# Substitutions in a minibinder against a PaaI family thioesterase

The binder covered a surface of a PaaI family thioesterase made mostly of loops: one near the N-terminus, a methionine from the middle of the chain, and a loop leading into the C-terminal helix, along with one face of that helix. All structures and binding effects described here were computed, and none were measured.

Target sequence: MPDIGTTPPPAGFVRLPMAGVADFTARNLPLHVRTEDGHLIGGFRVGAEHCNPAGTCHGGMIATFCDILLAFGGMFEGRLETMILPTISLSIDYLAPARPGAWMEARADIIKTTRTMLFAQAVLHTDGAASARVNGVFKVPKPDPSAIDTGAWLRGLLGV

Starting minibinder, 75 residues: SKKIKKVIRKILRAIRKAIKKGHSGEKLMEAGILAMRALYSGNPSEEEVKEILENIEELSEEEKEELLKEWREAQ

This is the structural model for those sequences.
């Protein structure tokens, strides 16, 4: 009987390496990524630890996935030379539940990037069916030559 | 201190350079996160600085020793 944690991701996805430090993303989101046509696609397998008592993925966990995906997508595409994009707003419509074992994925669609702001959206699919939609607005920090460049790191991981 | 933060920023630039060259291993990202935390705290221990440097496999042992020496001198 396969364990939820042993089911492989869909083809093309690479598991984001765990940092090994006490980091919110590393502890809670087993994020996988791939790229298609220059866009970042992220996904994760819903585990029991992500679920509410009713056995469906907690809305807050879905929000965590959305927040990280859109920020990573922005840094990946935008070449913004920053470690993080602080979130200004995140608006999510939850359309269908997701249960343990389900694969949730989304393409980050970067709608507009200004000098100081980034606007992004995604439609989340769970096992192929639309399950949520999200709009996000992020602050684009001033470039910092000593900061970790998350976009460059993601491109290196994906061979692009 | 200002001197300590300057050394940590130097370590961060080395990590960033490795990332720009395409290195993407888990240890390199871990070093980056630890270095950013050390920068914000402003008071990392010597053990923490050694851990950061050890995780940067892209630096030579000589480069790591020089950065550690600079950190010690910034105390």
């Amino acid at each position: 009987m396969p364990d939820i944690g042993t089911t492989p991701p869909p083809a093309g996805f690479v598991r984001l390496p765990m940092a090994g430090v006490a980091d919110f993303t590393a502890r809670n989101l087993p994020l996988h990524v791939r790229t298609e046509d220059g866009h970042l696609i992220g996904g994760f397998r819903v585990g029991a630890e992500h679920c509410n008592p009713a056995g469906t993925c907690h809305g807050g966990m879905i929000a965590t996935f959305c927040d990280i995906l859109l920020a990573f997508g922005g840094m990946f595409e935008g070449r913004l030379e920053t470690m993080i994009l602080p979130t200004i707003s995140l608006s999510i419509d939850y359309l269908a539940p997701a249960r343990p074992g389900a694969w949730m994925e989304a393409r980050a669609d970067i709608i507009k990037t200004t000098r100081t702001m980034l606007f992004a959206q995604a439609v989340l699919h769970t096992d192929g069916a639309a399950s949520a939609r999200v709009n996000g607005v992020f602050k684009v920090p001033k470039p910092d030559p000593s900061a970790i460049d998350t976009g460059a790191w993601l491109r290196g991981l994906l061979g692009v | 201190s200002k001197k300590i933060k300057k050394v940590i920023r130097k370590i961060l630039r080395a990590i960033r350079k490795a990332i720009k060259k395409g290195h993407s291993g888990e240890k390199l990202m871990e070093a980056g996160i630890l270095a950013m935390r050390a920068l914000y705290s402003g008071n990392p221990s010597e053990e923490e600085v050694k851990e950061i440097l050890e995780n940067i496999e892209e630096l030579s042992e000589e480069e790591k020793e020089e950065l550690l020496k600079e950190w010690r001198e910034a105390q």

The binder met this surface with helix 1, helix 2 and the loop between them. Each step made several substitutions in the current lead, the best design so far, and was judged against it. Substitutions always refer to the binder.

## Around the target's C-terminal loop and helix

Step 1 was R16K+S24A+M29Q. Binder Arg16 had formed a salt bridge with target Glu81 and hydrogen bonds to the backbone of Asp144 and Ala147. Ser24 had lain against the target's C-terminal helix, and Met29 against its Ile148 and Trp153. Predicted affinity decreased, and the variant could not be placed reliably. Lysine may have lacked arginine's spread of hydrogen bond donors, and glutamine may have suited the nonpolar patch poorly.

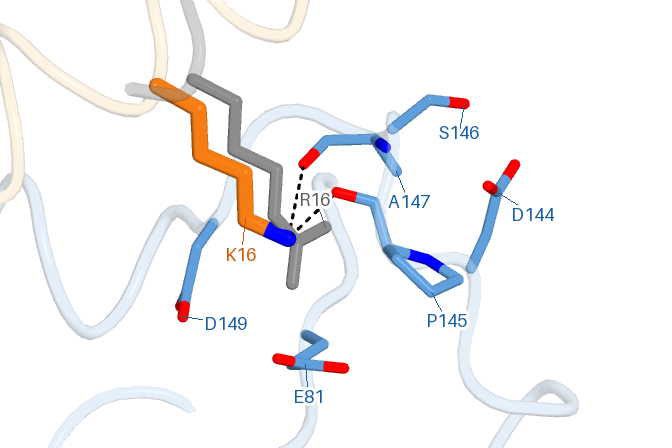
R16K near target Glu81, Asp144 and Ala147, with the old side chain in gray, the new one in orange and target residues in blue. Throughout, dashed lines are the polar contacts of just the one model drawn; the text counts only contacts that most of the models share.

Step 2 made S24A+G25S+Y40Q. Binder Ser24 had touched target Gly156 and Leu157, Gly25 had grazed Trp153, and Tyr40 had made no lasting contact. The set was computed to be favorable and became the current lead. Ala24 kept a backbone hydrogen bond to target Trp153 and now also packed against it, while binder Met36 reached target Ala147. Alanine plausibly suited this nonpolar face, although its contribution was not isolated.

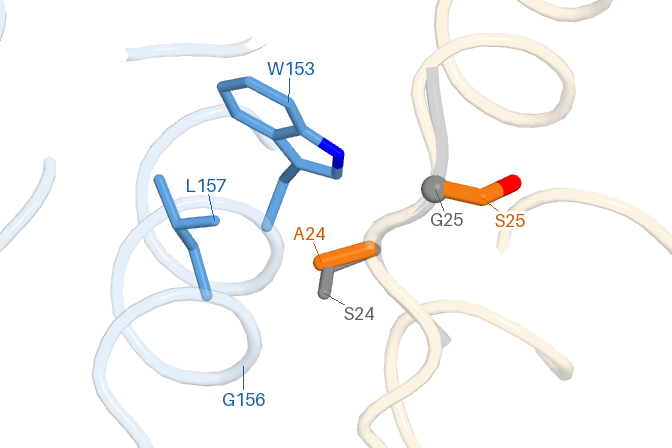
S24A and G25S beside target Trp153, Gly156 and Leu157.

Step 3 tried R16E+I19T+E26K. Binder Arg16 had paired with target Glu81, Ile19 had rested on Ile148, Ala152 and Trp153, and Glu26 had lain along Pro17 to Ala19. Predicted affinity decreased sharply, with no dependable pose. Glutamate at position 16 would face acidic target residues, and threonine would cover less hydrophobic surface, so either could have contributed.

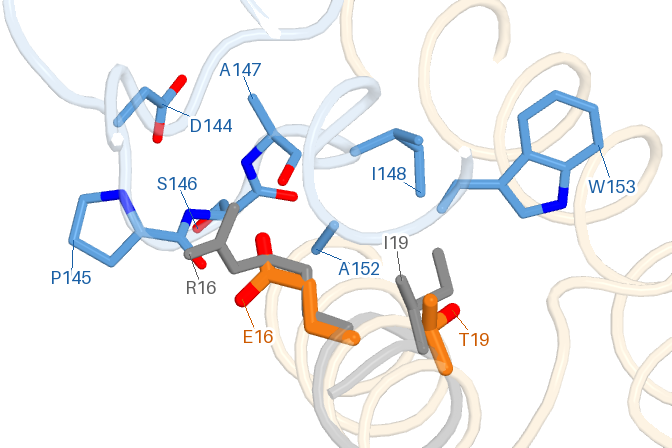
R16E and I19T, laid onto the earlier design's pose, near target Asp144, Ile148 and Trp153.

Step 4 introduced L12V+M36F+L39F. Binder Leu12 had touched target Ser146 and Ile148, Met36 had touched Met83 and Ala147, and Leu39 had lacked a steady partner. The substitutions were predicted to stabilize the complex and were carried forward. Phe36 kept methionine's partners and added target Ser146, which Phe39 also reached, while Val12 retained only Ser146. The backbone hydrogen bond to target Trp153 moved from binder Ala24 to Ser25. The two rings probably gave the target loop a broader surface to rest on.

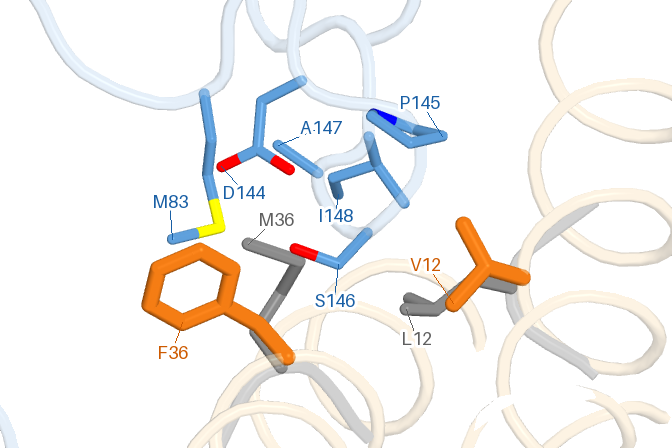
M36F and L12V around target Met83, Ser146, Ala147 and Ile148.

## Along binder helix 2 and its neighbors

Step 5 combined A24M+E30L+G32F. Binder Ala24 had sat against the target's C-terminal helix, Glu30 had hydrogen bonded to the backbone of target Gly20, and Gly32 had just reached Ile148. The combination was computed to be strongly unfavorable, and no clear binding mode emerged. Large side chains in place of alanine and glycine may have crowded the interface.

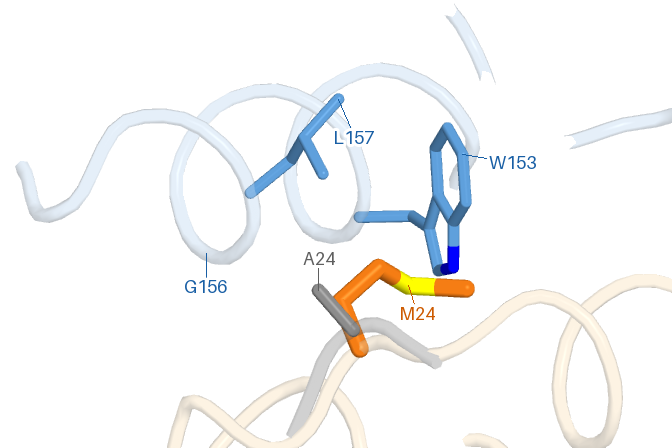
A24M, superimposed on the earlier design's pose, beside target Trp153, Gly156 and Leu157.

Step 6 was E30V+F36Q+F39L. Binder Glu30 had contacted target Gly20 and Val21, and both phenylalanines had leaned on target Ser146. Predicted affinity decreased greatly. Val30 kept only packing with target Gly20, Gln36 kept only Met83, and Leu39 hardly reached Ser146. Binder Ile19 and Met29 also lost target Ile148, suggesting that the interface had loosened beyond the substituted sites.

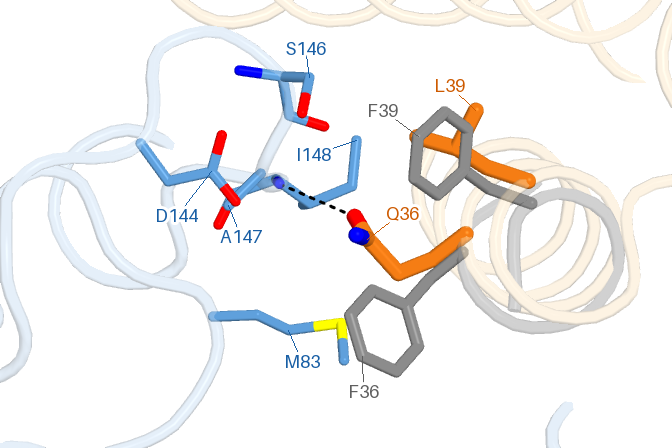
F36Q and F39L near target Met83, Ser146 and Ala147.

Step 7 made A24V+E26K+F36H. Binder Ala24 had touched target Trp153, Gly156 and Leu157, Glu26 had touched Pro17 and Met18, and Phe36 had spanned Met83, Ser146 and Ala147. The set was predicted to destabilize the complex. Val24 kept the same partners, Lys26 shifted to target Met18 and Ala19, and His36 hydrogen bonded to Ser146. The new bonds may not have repaid the cost of burying a more polar ring, though the other substitutions could also have mattered.

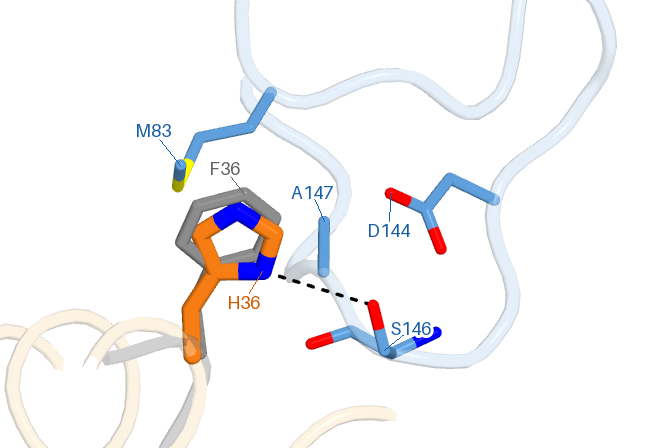
F36H with target Met83, Ser146 and Ala147.

Step 8 tested I19L+E30L+F36G. Binder Ile19 had packed against target Ile148, Ala152 and Trp153, Glu30 against Gly20 and Val21, and Phe36 against Met83 and the C-terminal loop. The result was computed to be highly unfavorable. Leu19 preserved isoleucine's contacts, but Leu30 and Gly36 only skimmed the target, making them the likelier causes.

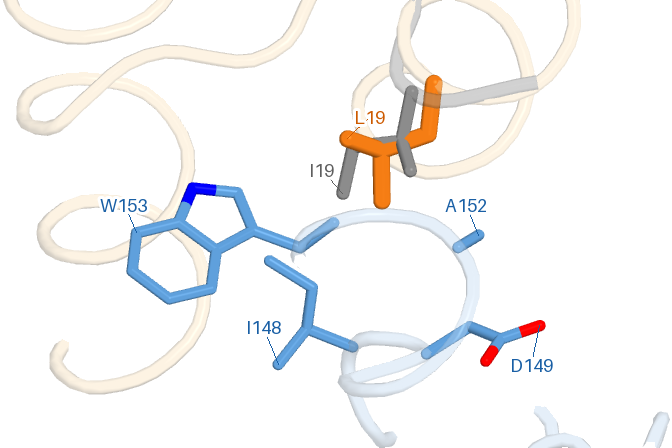
I19L against target Ile148, Ala152 and Trp153.

Step 9 brought in R16K+G32R+I33Q. Binder Arg16 had linked target Glu81 and the Ala147 backbone, Gly32 had grazed Ile148, and Ile33 had covered Val21. Predicted affinity decreased steeply, and the binder's placement became uncertain. Besides removing Arg16, the set put polar groups near two hydrophobic target side chains, which was probably costly.

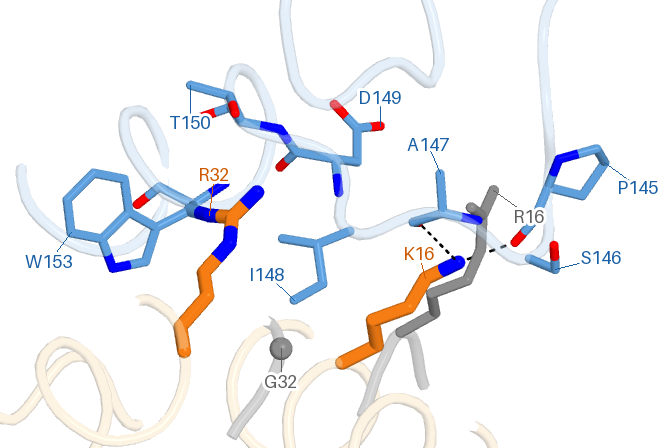
R16K and G32R near target Ala147, Ile148 and Trp153.

Step 10 was V12Q+M29F+R37V. Binder Val12 had touched target Ser146, Met29 had touched Ile148 and Trp153, and Arg37 had hydrogen bonded to the Ala22 backbone. These substitutions were predicted to destabilize the complex severely. Gln12 gained a hydrogen bond to the target Ser146 backbone and Phe29 added Met18, while Val37 had no stable contact. The lost Ala22 bond or the bulk of Phe29 may have outweighed the gains, but the contacts did not settle this.

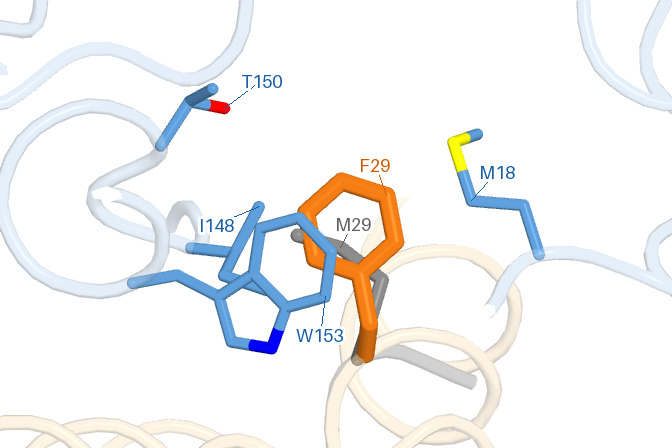
M29F among target Met18, Ile148 and Trp153.

## The target's two loops and the binder's connecting loop

Step 11 tried R9M+E30K+L67F. Binder Arg9 had touched target Pro145, Glu30 had engaged Gly20 and Val21, and Leu67, in helix 4, had made no persistent target contact. Predicted affinity increased, and the variant became the current lead. Met9 packed against target Pro145 and Ser146, whereas Lys30 kept only Val21 and Arg16 lost its salt bridge to Glu81. Methionine may have fitted the proline better, but the contacts explained the gain only partly.

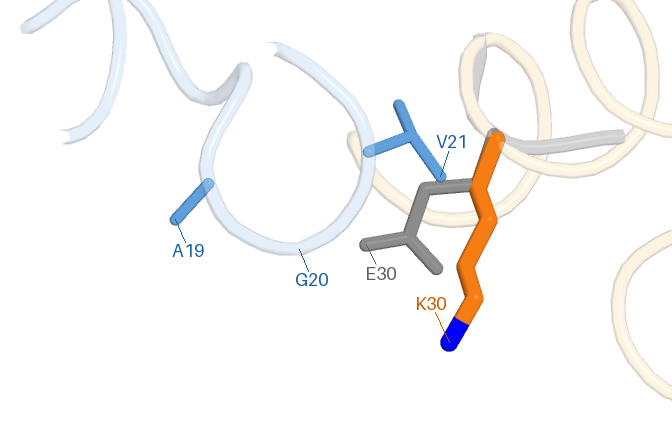
E30K beside target Ala19, Gly20 and Val21.

Step 12 made M9I+A24G+M29Q. Binder Met9 had rested on target Pro145 and Ser146, Ala24 on the C-terminal helix, and Met29 on Ile148 and Trp153. The set was computed to be very unfavorable and gave no trustworthy pose. As in step 1, glutamine at position 29 may have been too polar, and glycine may have loosened the binder's loop.

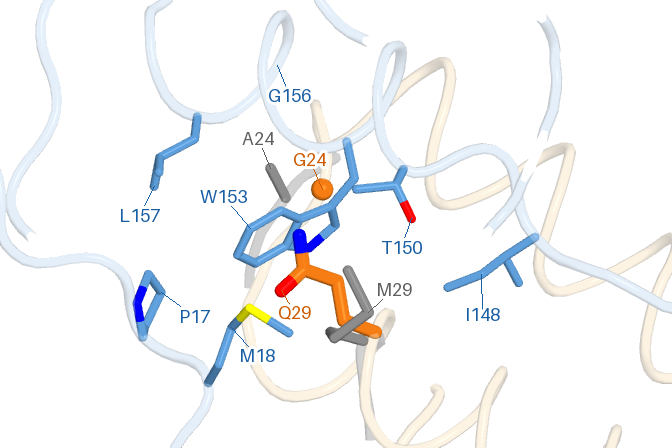
M29Q and A24G, laid onto the earlier design's pose, near target Ile148, Trp153 and Leu157.

Step 13 combined R16M+K30L+F36M. Binder Arg16 had hydrogen bonded to the target Ala147 backbone, Lys30 had touched Val21, and Phe36 had covered Met83, Ser146 and Ala147. Predicted affinity decreased by a wide margin, leaving the pose unresolved. Earlier leads had docked with Met36, so suspicion fell more on the other two substitutions, particularly the loss of arginine's hydrogen bond.

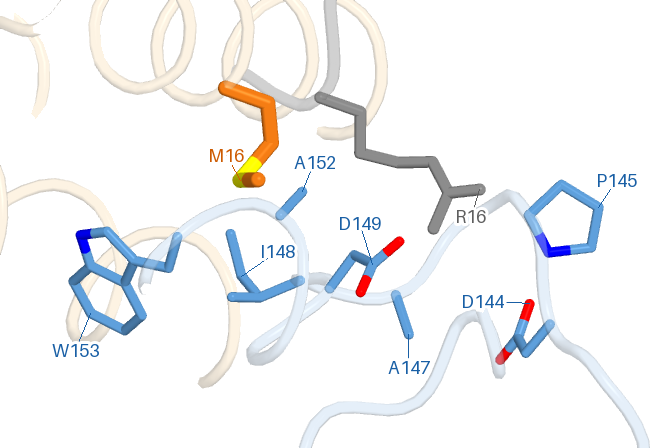
R16M near target Pro145, Ala147 and Ile148.

Step 14 introduced S25D+E26Q+I33M. The backbone of binder Ser25 had bonded to target Trp153, Glu26 had touched Pro17 and Ala19, and Ile33 had touched Val21. The set was predicted to destabilize the complex strongly. All three new residues kept those partners, and binder Lys30 gained target Gly20, so the contacts did not explain the result.

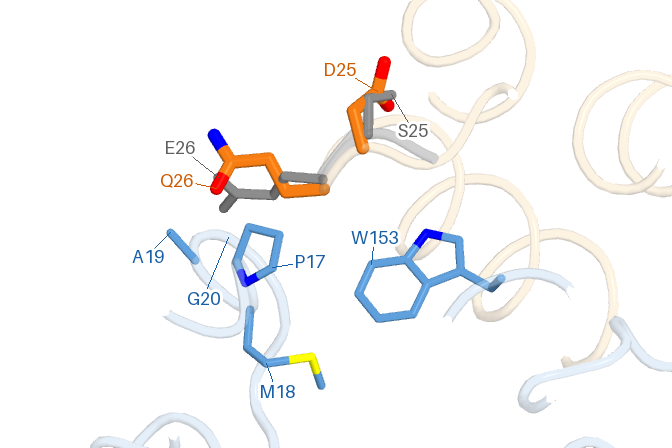
E26Q and S25D beside target Pro17, Ala19 and Trp153.

Step 15 was H23L+E26Y+K30A. Binder His23 had brushed target Trp153, while Glu26 and Lys30 had lined the target's N-terminal loop. The substitutions were computed to be strongly unfavorable. Leu23 found no steady partner, Tyr26 kept only target Pro17, Ala30 scarcely reached Val21, and Phe36 lost Ser146. Thinner coverage of both target loops was a plausible cause.

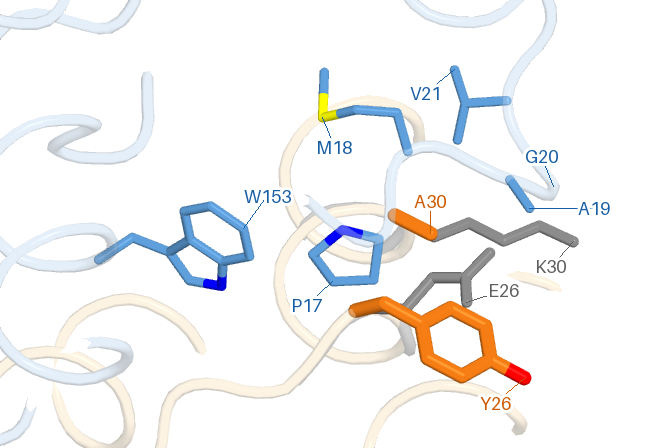
E26Y and K30A along target Pro17 to Val21.

Step 16 tested V12Q+S25W+F36Q. Binder Val12 and Phe36 had both touched target Ser146, and Ser25 had bonded to Trp153 through its backbone. Predicted affinity decreased sharply, and no reliable complex was modelled. Each glutamine had appeared in an earlier unfavorable set, consistent with a preference for nonpolar side chains there, although tryptophan might also have crowded the binder's loop.

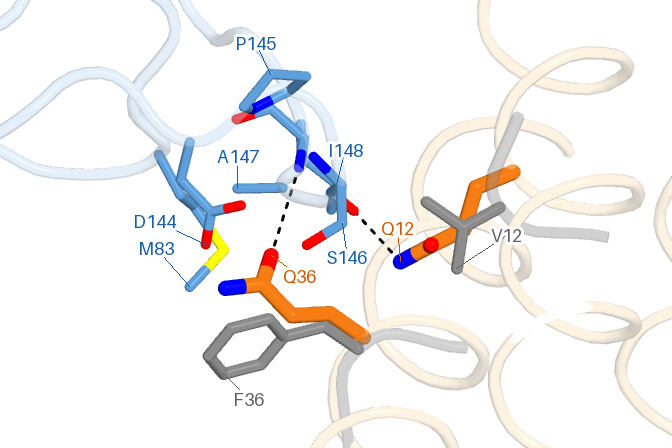
F36Q and V12Q around target Met83, Ser146 and Ala147.

Step 17 made R16L+H23L+S25V. Binder Arg16 had contacted target Pro145 and Ala147, while His23 and Ser25 had bordered target Trp153. The set was predicted to destabilize the complex greatly, with no well-defined pose. Leucine could not supply arginine's side-chain hydrogen bond, and branched valine may have strained the connecting loop.

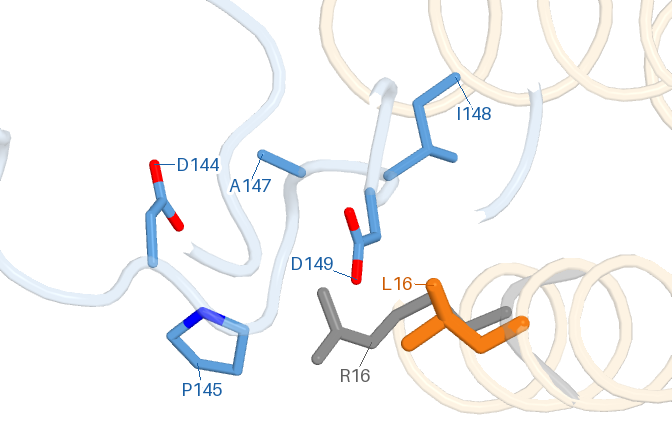
R16L, superimposed on the earlier design's pose, near target Pro145, Ala147 and Ile148.

## The whole interface

The best design came from step 11, and its predicted affinity was far higher than that of the start. It carried R9M+L12V+S24A+G25S+E30K+M36F+L39F+Y40Q+L67F, accumulated in steps 2, 4 and 11, and its interface was modelled with confidence.

Final sequence: SKKIKKVIMKIVRAIRKAIKKGHASEKLMKAGILAFRAFQSGNPSEEEVKEILENIEELSEEEKEEFLKEWREAQ

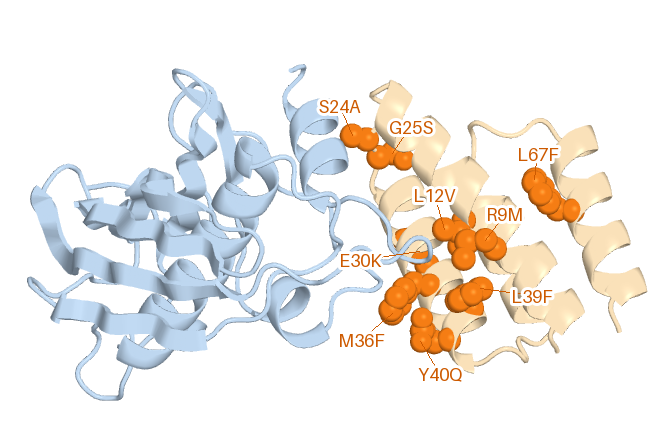
The final complex, with the target in pale blue, the binder in pale orange and side chains that differ from the start as orange spheres.

Because substitutions always came in groups, the preferences at single positions remained inferences. Around target Pro145 to Ala147 and Met83, the predictions favored a nonpolar cradle of binder Met9, Val12, Phe36 and Phe39. They also favored arginine at binder position 16, since every variant that replaced it lost a reliable pose. Its hydrogen bond to the target Ala147 backbone persisted in every lead, whereas its salt bridge appeared dispensable.

At target Ile148 and the C-terminal helix, the predictions favored the binder's hydrophobic Ile19 and Met29, with small Ala24 and Ser25 letting the loop backbone bond to target Trp153. Along the target's N-terminal loop, they favored binder Glu26, Ile33 and a long charged side chain, lysine or glutamate, at position 30.

The predictions disfavored sets that put glutamine at binder positions 12, 29, 33 or 36, bulk at 24, 25 or 32, or a nonpolar residue at 30. Added contacts or hydrogen bonds did not by themselves mean higher predicted affinity.